# Shaping a minibinder to the surface of TusB

A phenylalanine on a helix of TusB, a sulfurtransferase from Acinetobacter, offers a broad aromatic ring for a binder to gather around. Here a 94-residue minibinder meets that ring and the surface beside it.

Target sequence: MQSISTLYIVQASFARIEQCLVELEHLIQPQDAVILMEDSVFALSLPVENHPMEKLQVLYVLESDAHLIPAHLSTLVNIINYVDFAQMVQNAEKVITWK

Starting binder: NSEESEELAEEVVEEVLEELGDVEPELAKEISDFAISAMLENVDFENPSSEGKRKVMRKAIEYAENFESEELQDYILEFTVRSLALLEERIKAQ

In silico complex, binder last:
Amino acid sequence: MQSISTLYIVQASFARIEQCLVELEHLIQPQDAVILMEDSVFALSLPVENHPMEKLQVLYVLESDAHLIPAHLSTLVNIINYVDFAQMVQNAEKVITWK
Amino acid sequence: NSEESEELAEEVVEEVLEELGDVEPELAKEISDFAISAMLENVDFENPSSEGKRKVMRKAIEYAENFESEELQDYILEFTVRSLALLEERIKAQ
């Protein structure tokens, strides 16, 4: 229940953001989690119809990246600190960096 | 050189505008001018860095806040993300 099957750590460059979302849309399952890091936070600014976030209960962004989120989009994500992130990594069955 | 960078920025933004479309010509020009200026001011076209591109995006967020319409704010942000993505591709292809 509280464990995460696969935690996807998304660290795509600007040119790769959209394609990474397309790839993840085909891979993610309900028990998976996604954390968007650095440039990848701007995935929130892309209106992709089959956005993988629609299939997840929870999407994460680090506090250190929160200033990259437009205010009206902040309700789409859960902002977490590094302690929470470390706990997610420890509790996930698999951790995959997606670039 | 700065003339080549201006031409590339203009080409990138024009291509993104054609792809996204759907705004009035005066507004399209204003948004295009913003994106071109932001990219030229903050991105090293010889060796673009994530820091420079994030500065463009921070400027885009601030710029978008001048517009009350959330739909237009979202358009400006998408426009800017896609412009940076295409610029990155074109610089790599050189």

All structures and binding outcomes here are computational estimates, and none has been measured.

The ring is the target's Phe14, initially contacted by Lys53 and Met57 on binder helix 3 and Leu84 and Ala85 on helix 4. Nearby, the target presents acidic Glu18 and Asp39 and nonpolar Phe42, Leu46 and Pro47. Each step mutates the binder and compares it with the baseline, the best design so far.

## Helix 4 and the surface around target Leu46

Mutating leucine 77 and valine 81 both to phenylalanine is predicted to be strongly unfavorable for binding. The original side chains rest on target Pro70 and Leu46, respectively, and the variant has no reliable placement. The rings may be too bulky for these close contacts.

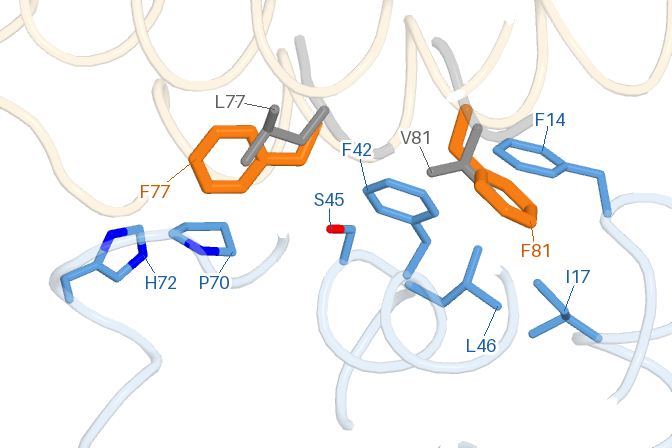
Leucine 77 and valine 81 to phenylalanine near target Phe14, Leu46 and Pro70, with old side chains gray, new ones orange and target residues blue. Each close-up shows one of several predicted models, with close polar atoms joined by dashes; the text counts only contacts that most of the models share.

Combining lysine 53 to alanine, arginine 58 to isoleucine and glutamate 78 to aspartate is likely a major setback in modelled binding. Lys53 lies against target Phe14 and Glu78 against Pro47, while Arg58 only grazes target His67 and Leu68. No convincing complex forms, perhaps because the shorter replacements cannot reach.

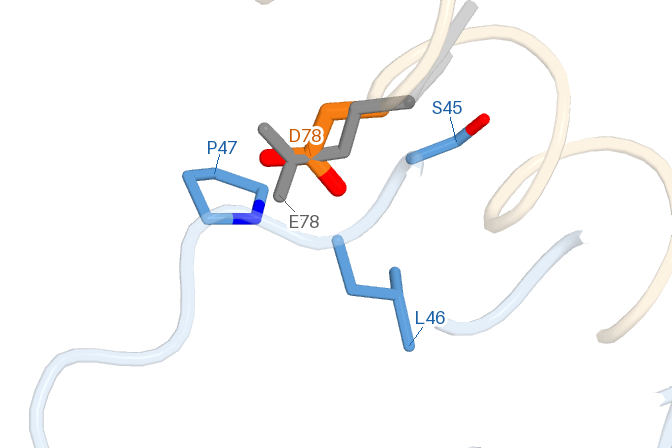
Glutamate 78 to aspartate beside target Ser45, Leu46 and Pro47.

It seems that lysine 53 to isoleucine, glutamate 78 to alanine and glutamate 88 to phenylalanine, placed in the baseline, are very unfavorable to predicted binding. The pose becomes uncertain. Besides altering the packing on target Phe14 and Pro47, this removes the carboxylate that hydrogen-bonds to the backbone of target Phe14 and Ala15, a job phenylalanine cannot do.

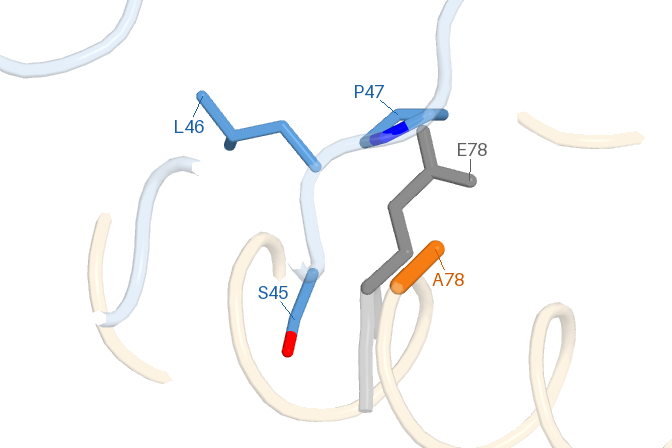
Glutamate 78 to alanine beside target Leu46 and Pro47.

As far as predicted binding goes, serine 50 to glutamate with glutamate 78 to arginine is highly detrimental. Ser50 hydrogen-bonds to target Asp39, so glutamate would put like charges together, while arginine reverses the charge beside target Pro47. Either might explain why no dependable pose emerges.

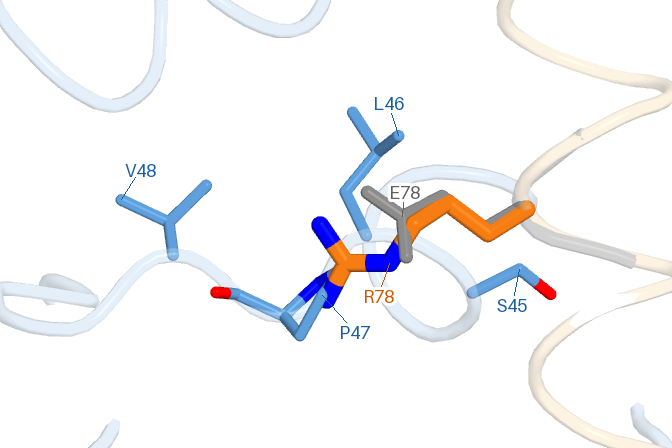
Glutamate 78 to arginine near target Pro47 and Val48, overlaid on the baseline pose.

Given serine 50 to threonine, glutamate 78 to histidine and leucine 84 to tyrosine, the model expects greatly diminished binding. Threonine keeps a hydroxyl for target Asp39, but rigid rings replace the flexible side chains against target Pro47 and Phe14. Crowding is plausible, though the complex is too uncertain to show it.

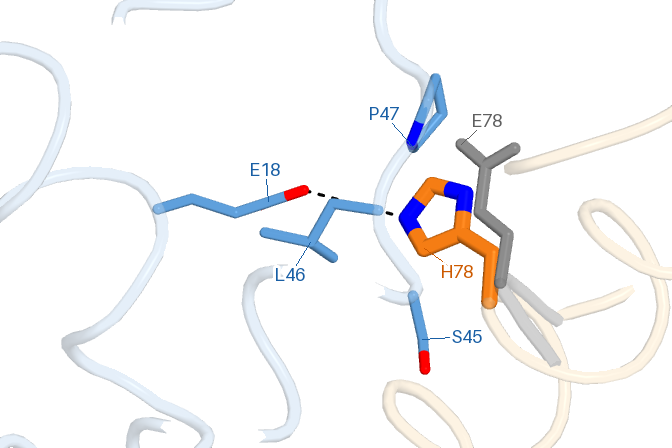
Glutamate 78 to histidine near target Glu18, Leu46 and Pro47.

## Around target Phe14

Mutating lysine 53 and alanine 85 both to asparagine is predicted to be unfavorable. Both still touch target Phe14, and binder Arg58 and Gln73 gain contacts with target His67 and His72, respectively. However, Glu88 loses its hydrogen bonds to the target backbone and Arg82 leaves target Leu46. Polar amides may be poor neighbors for the ring.

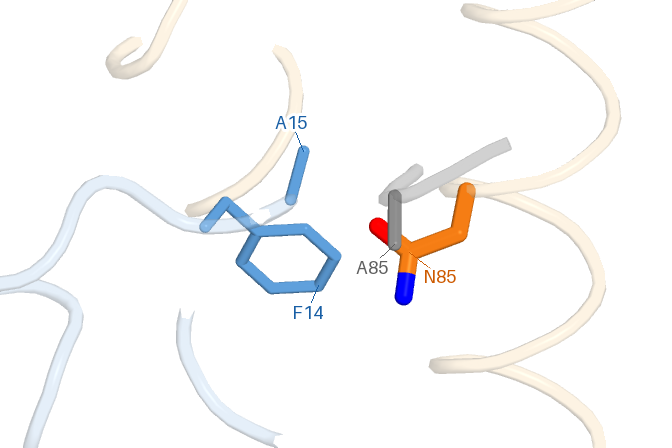
Alanine 85 to asparagine beside target Phe14 and Ala15.

Lysine 53 to methionine with glutamate 78 to tryptophan is likely a setback for computed affinity. Methionine keeps the contact with target Phe14, and tryptophan covers target Leu46 as well as Pro47. Yet binder Arg82 slips off Leu46 and Ala85 off Phe14, suggesting that the large ring gains surface at its neighbors' expense.

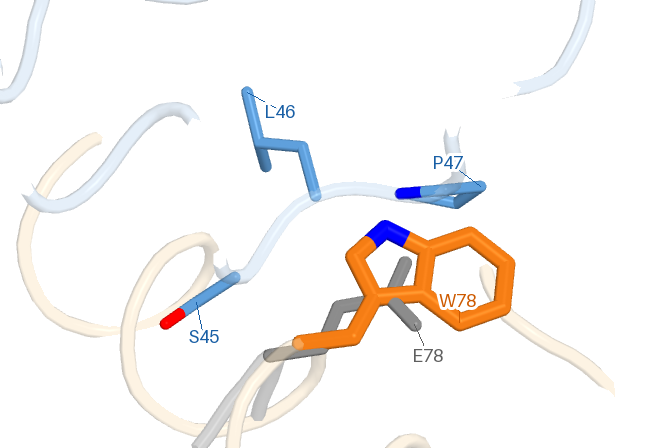
Glutamate 78 to tryptophan beside target Leu46 and Pro47.

## The polar contacts at target His72, Asp39 and Glu18

Placed in the baseline, isoleucine 61 to proline, glutamate 70 to lysine and aspartate 74 to serine appear strongly unfavorable to modelled binding. Ile61 and Glu70 only brush target Leu68 and His72, respectively, but Asp74 hydrogen-bonds to that histidine. Serine may fall short of it, and proline could kink helix 3. No trustworthy pose results.

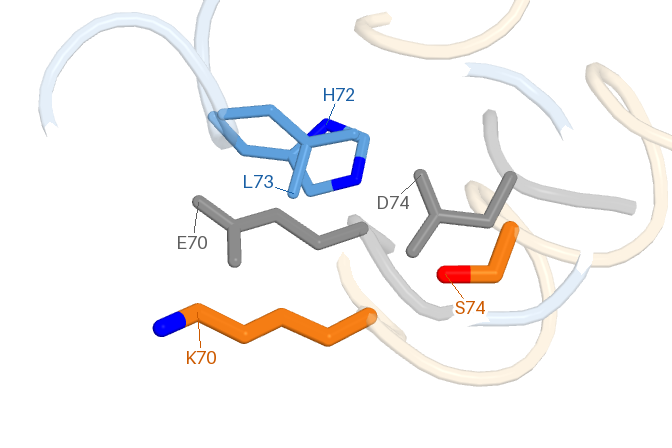
Aspartate 74 to serine and glutamate 70 to lysine near target His72 and Leu73.

For predicted binding, arginine 54 to glutamine, alanine 85 to glycine and glutamate 88 to tyrosine are very detrimental together. Arg54 forms a salt bridge with target Asp39 and lies against Phe42, and neutral glutamine cannot pair charges. The contacts of Ala85 and Glu88 around target Phe14 are also at stake, and the binder finds no clear placement.

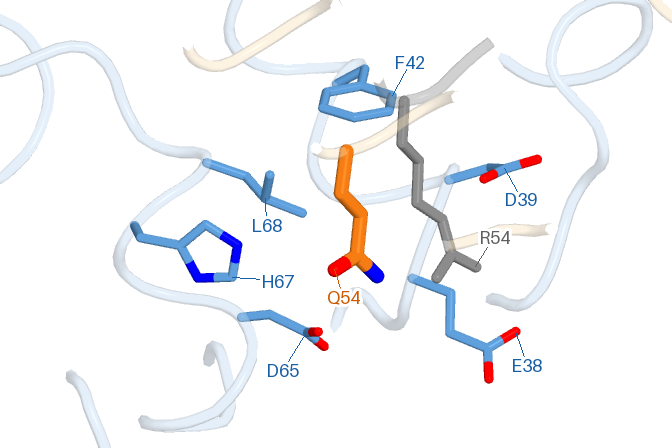
Arginine 54 to glutamine near target Glu38, Asp39 and Phe42.

Given methionine 57 to leucine, arginine 82 to glutamate, alanine 85 to serine and glutamate 89 to glutamine, binding is expected to fall sharply. Met57 spans target Phe14 and Phe42, Ala85 touches Phe14, and Glu89 skims Ala15. The likeliest reason for the unresolved pose is position 82, where a salt bridge to target Glu18 would become repulsion.

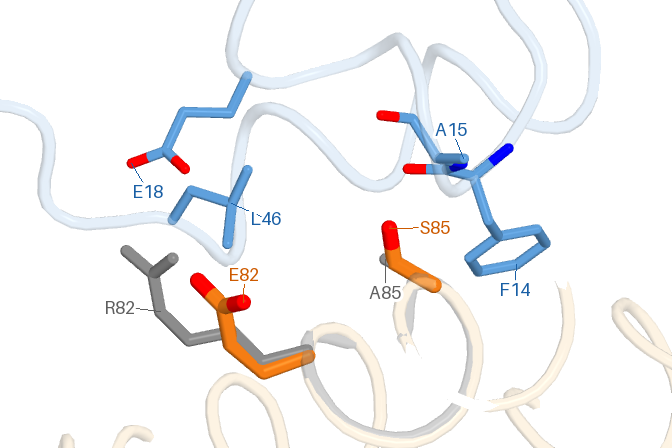
Arginine 82 to glutamate and alanine 85 to serine near target Phe14 and Glu18, overlaid on the baseline pose.

## The two ends of helix 4 and neighboring helix 3

Alanine 85 to valine with glutamate 88 to tyrosine is predicted to be highly unfavorable. Valine adds branching against target Phe14, and tyrosine lacks the charge that suits Glu88 to the backbone amides there. The complex is too poorly defined to separate these effects.

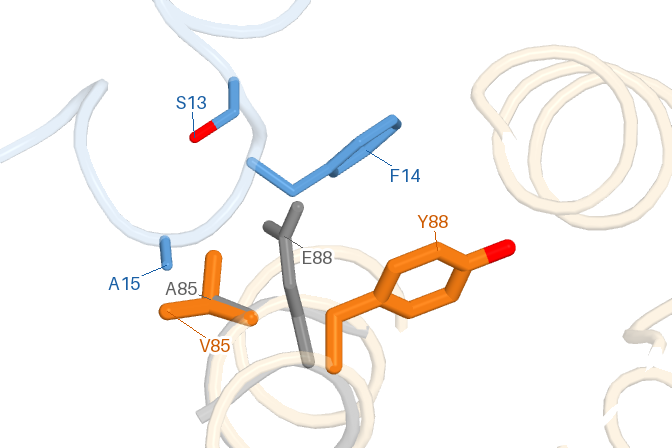
Alanine 85 to valine and glutamate 88 to tyrosine near target Phe14 and Ala15, overlaid on the baseline pose.

The combination of serine 37 to glycine, methionine 39 to isoleucine, glutamate 70 to leucine and alanine 85 to glycine is likely an improvement in modelled binding. Binder positions 37 and 39, on helix 2, make no lasting target contact. Leu70 packs against target His72, which glutamate only grazed, while Gly85 retains just a light touch on target Phe14 and Ala15. The new packing may outweigh the approach of Glu88 to like-charged target Asp39, though no mutation is tested alone. All four enter the baseline.

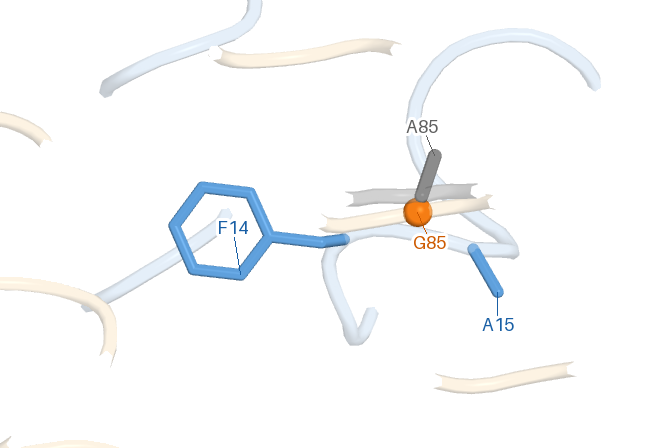
Alanine 85 to glycine beside target Phe14 and Ala15.

It seems that glutamate 24 to aspartate, arginine 58 to leucine and isoleucine 61 to leucine, added to this baseline, are favorable to predicted binding. Position 24 sits in a loop without steady target contact. Position 58 trades its contact with target His67 for Leu68, and position 61 now covers Leu68 as well as Pro70. Glu88 also moves clear of target Asp39. Enclosing a target leucine in nonpolar side chains plausibly helps, and all three mutations are kept.

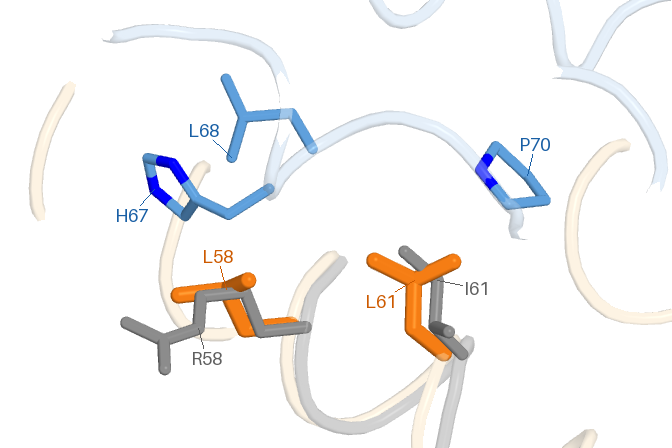
Arginine 58 and isoleucine 61 to leucine near target His67, Leu68 and Pro70.

As for modelled binding, glycine 85 to phenylalanine with glutamate 88 to isoleucine is severely detrimental. In this baseline, Glu88 hydrogen-bonds to target Ser13 as well as the backbone of Phe14 and Ala15. Isoleucine's side chain cannot, and a ring at 85 may crowd the same spot. The pose is no longer reliable.

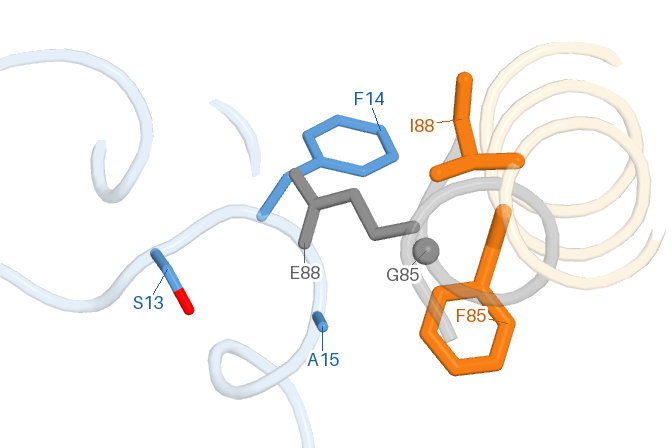
Glycine 85 to phenylalanine and glutamate 88 to isoleucine near target Ser13, Phe14 and Ala15.

## Between target Phe14, Phe42 and Leu68

Given methionine 57 to isoleucine, leucine 61 to tryptophan and glutamate 88 to phenylalanine, the model expects much weaker binding. Branched isoleucine may fit poorly between target Phe14 and Phe42, and tryptophan may overfill the space by target Leu68 and Pro70. The hydrogen bonds of Glu88 are sacrificed too, and no credible complex appears.

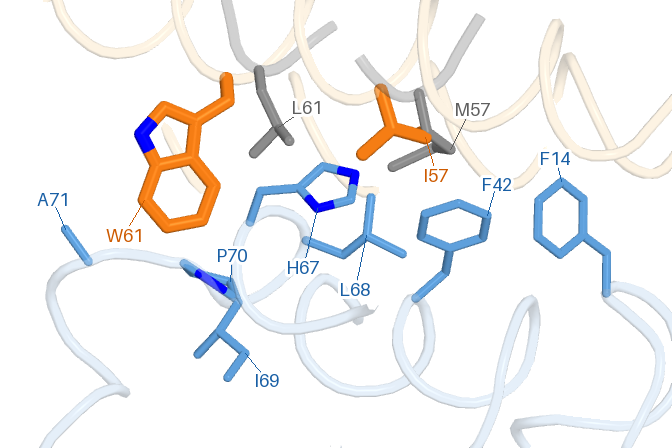
Methionine 57 to isoleucine and leucine 61 to tryptophan near target Phe14, Phe42, Leu68 and Pro70.

Methionine 57 to phenylalanine, valine 81 to leucine and glycine 85 to phenylalanine are together predicted to be very unfavorable. Each adds bulk, against target Phe14 and Phe42, Leu46, and Phe14 and Ala15, respectively. The binder's placement becomes uncertain, perhaps because its helices are propped away from the surface.

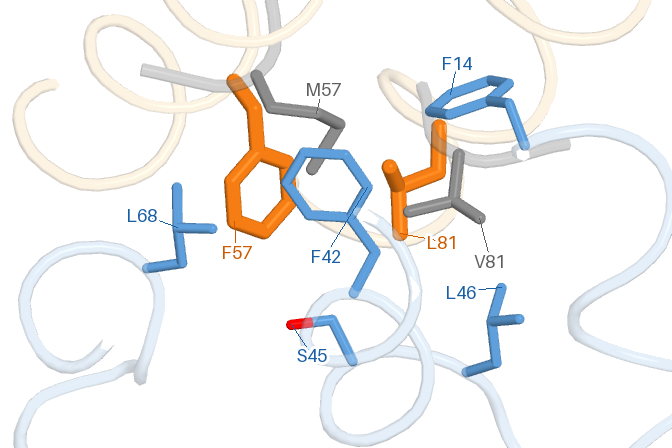
Methionine 57 to phenylalanine and valine 81 to leucine near target Phe14, Phe42 and Leu46.

The set of arginine 54 to lysine, glutamate 78 to glutamine and leucine 84 to methionine is likely a setback for predicted affinity. Gln78 keeps target Pro47 and adds a main-chain hydrogen bond to Ser45, and Met84 stays on target Phe14. Lys54, however, keeps only target Leu68, losing Phe42 and the salt bridge to Asp39. Ser50 also releases Asp39, Arg82 leaves target Leu46, and Glu88 shifts off target Ala15 and nearer Asp39. Positive charge alone apparently cannot replace arginine's reach and flat head.

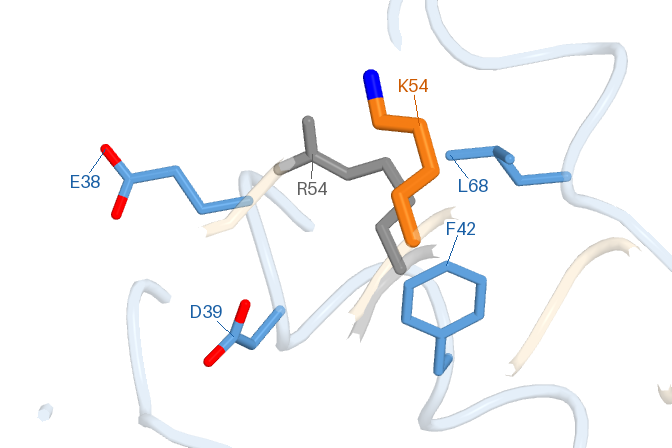
Arginine 54 to lysine near target Asp39, Phe42 and Leu68.

Introduced into the baseline, arginine 54 to isoleucine, glutamate 78 to tryptophan, glycine 85 to leucine and glutamate 88 to methionine seem highly unfavorable to computed binding. The replacements cannot supply the salt bridge to target Asp39 or the hydrogen bonds around Ser13, and they add bulk by target Pro47 and Phe14. No settled pose is found.

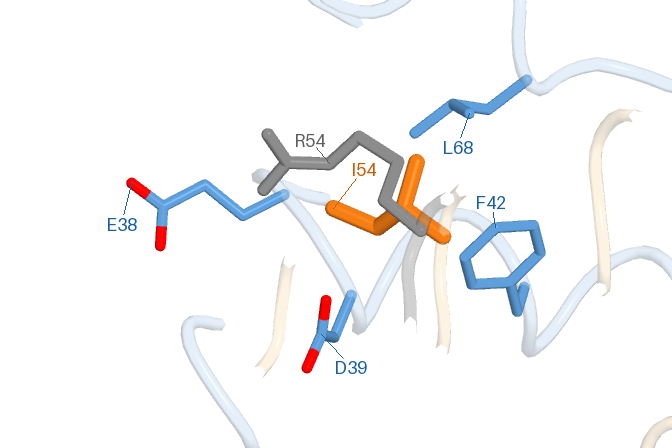
Arginine 54 to isoleucine near target Asp39, Phe42 and Leu68.

As far as predicted binding goes, lysine 53 to methionine with phenylalanine 79 to leucine is beneficial. Methionine offers target Phe14 a long, uncharged side chain, while position 79 has no persistent target contact. Binder Leu77 gains target Ser45 and Val81 gains Phe14, although Glu88 stops packing against Phe14 and Glu89 leaves target Ala15. Met53 fared poorly alongside Trp78, so its company seems to matter, and Leu79 may contribute indirectly. Both mutations are kept.

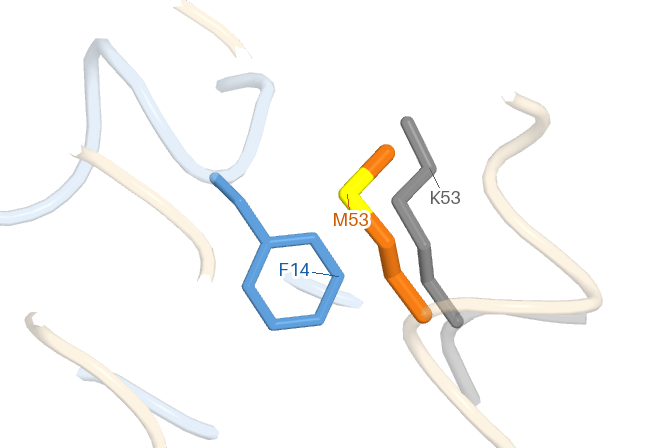
Lysine 53 to methionine beside target Phe14.

## What the TusB surface asks of a binder

This design is the best overall, with a confidently modelled interface and far better predicted binding than the start.

Final binder: NSEESEELAEEVVEEVLEELGDVDPELAKEISDFAIGAILENVDFENPSSEGMRKVMLKALEYAENFESLELQDYILELTVRSLGLLEERIKAQ

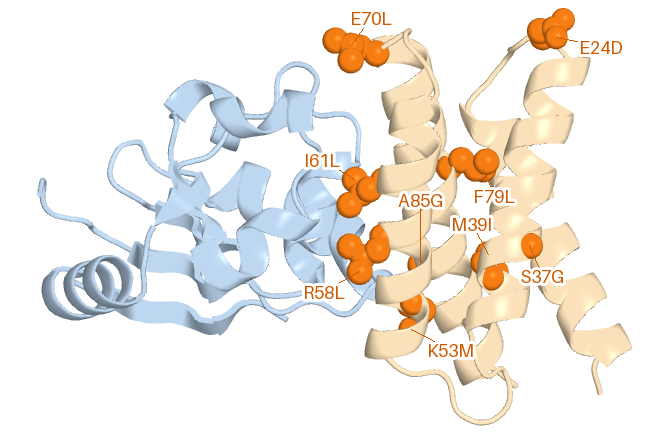
The final complex, with the target pale blue, the binder pale orange and side chains that differ from the start as orange spheres.

The predictions favor nonpolar side chains of moderate size. Binder Met53, Met57, Val81 and Leu84 surround target Phe14, with little or no side chain at 85. Leucines at 58, 61, 70 and 77 cover the target's Leu68, Pro70 and His72.

They also favor keeping the polar partners: Ser50 and Arg54 for target Asp39, Arg82 for target Glu18, Asp74 for target His72, and Glu88 for target Ser13 and the adjoining backbone. Glu78, beside target Ser45 and Pro47, also stays, since every variant replacing it does worse.

Because the mutations come in groups, these preferences remain inferences. The predictions argue against new aromatic bulk at the interface, acidic side chains facing the target's acids, and trading salt bridges or hydrogen bonds for extra hydrophobic surface.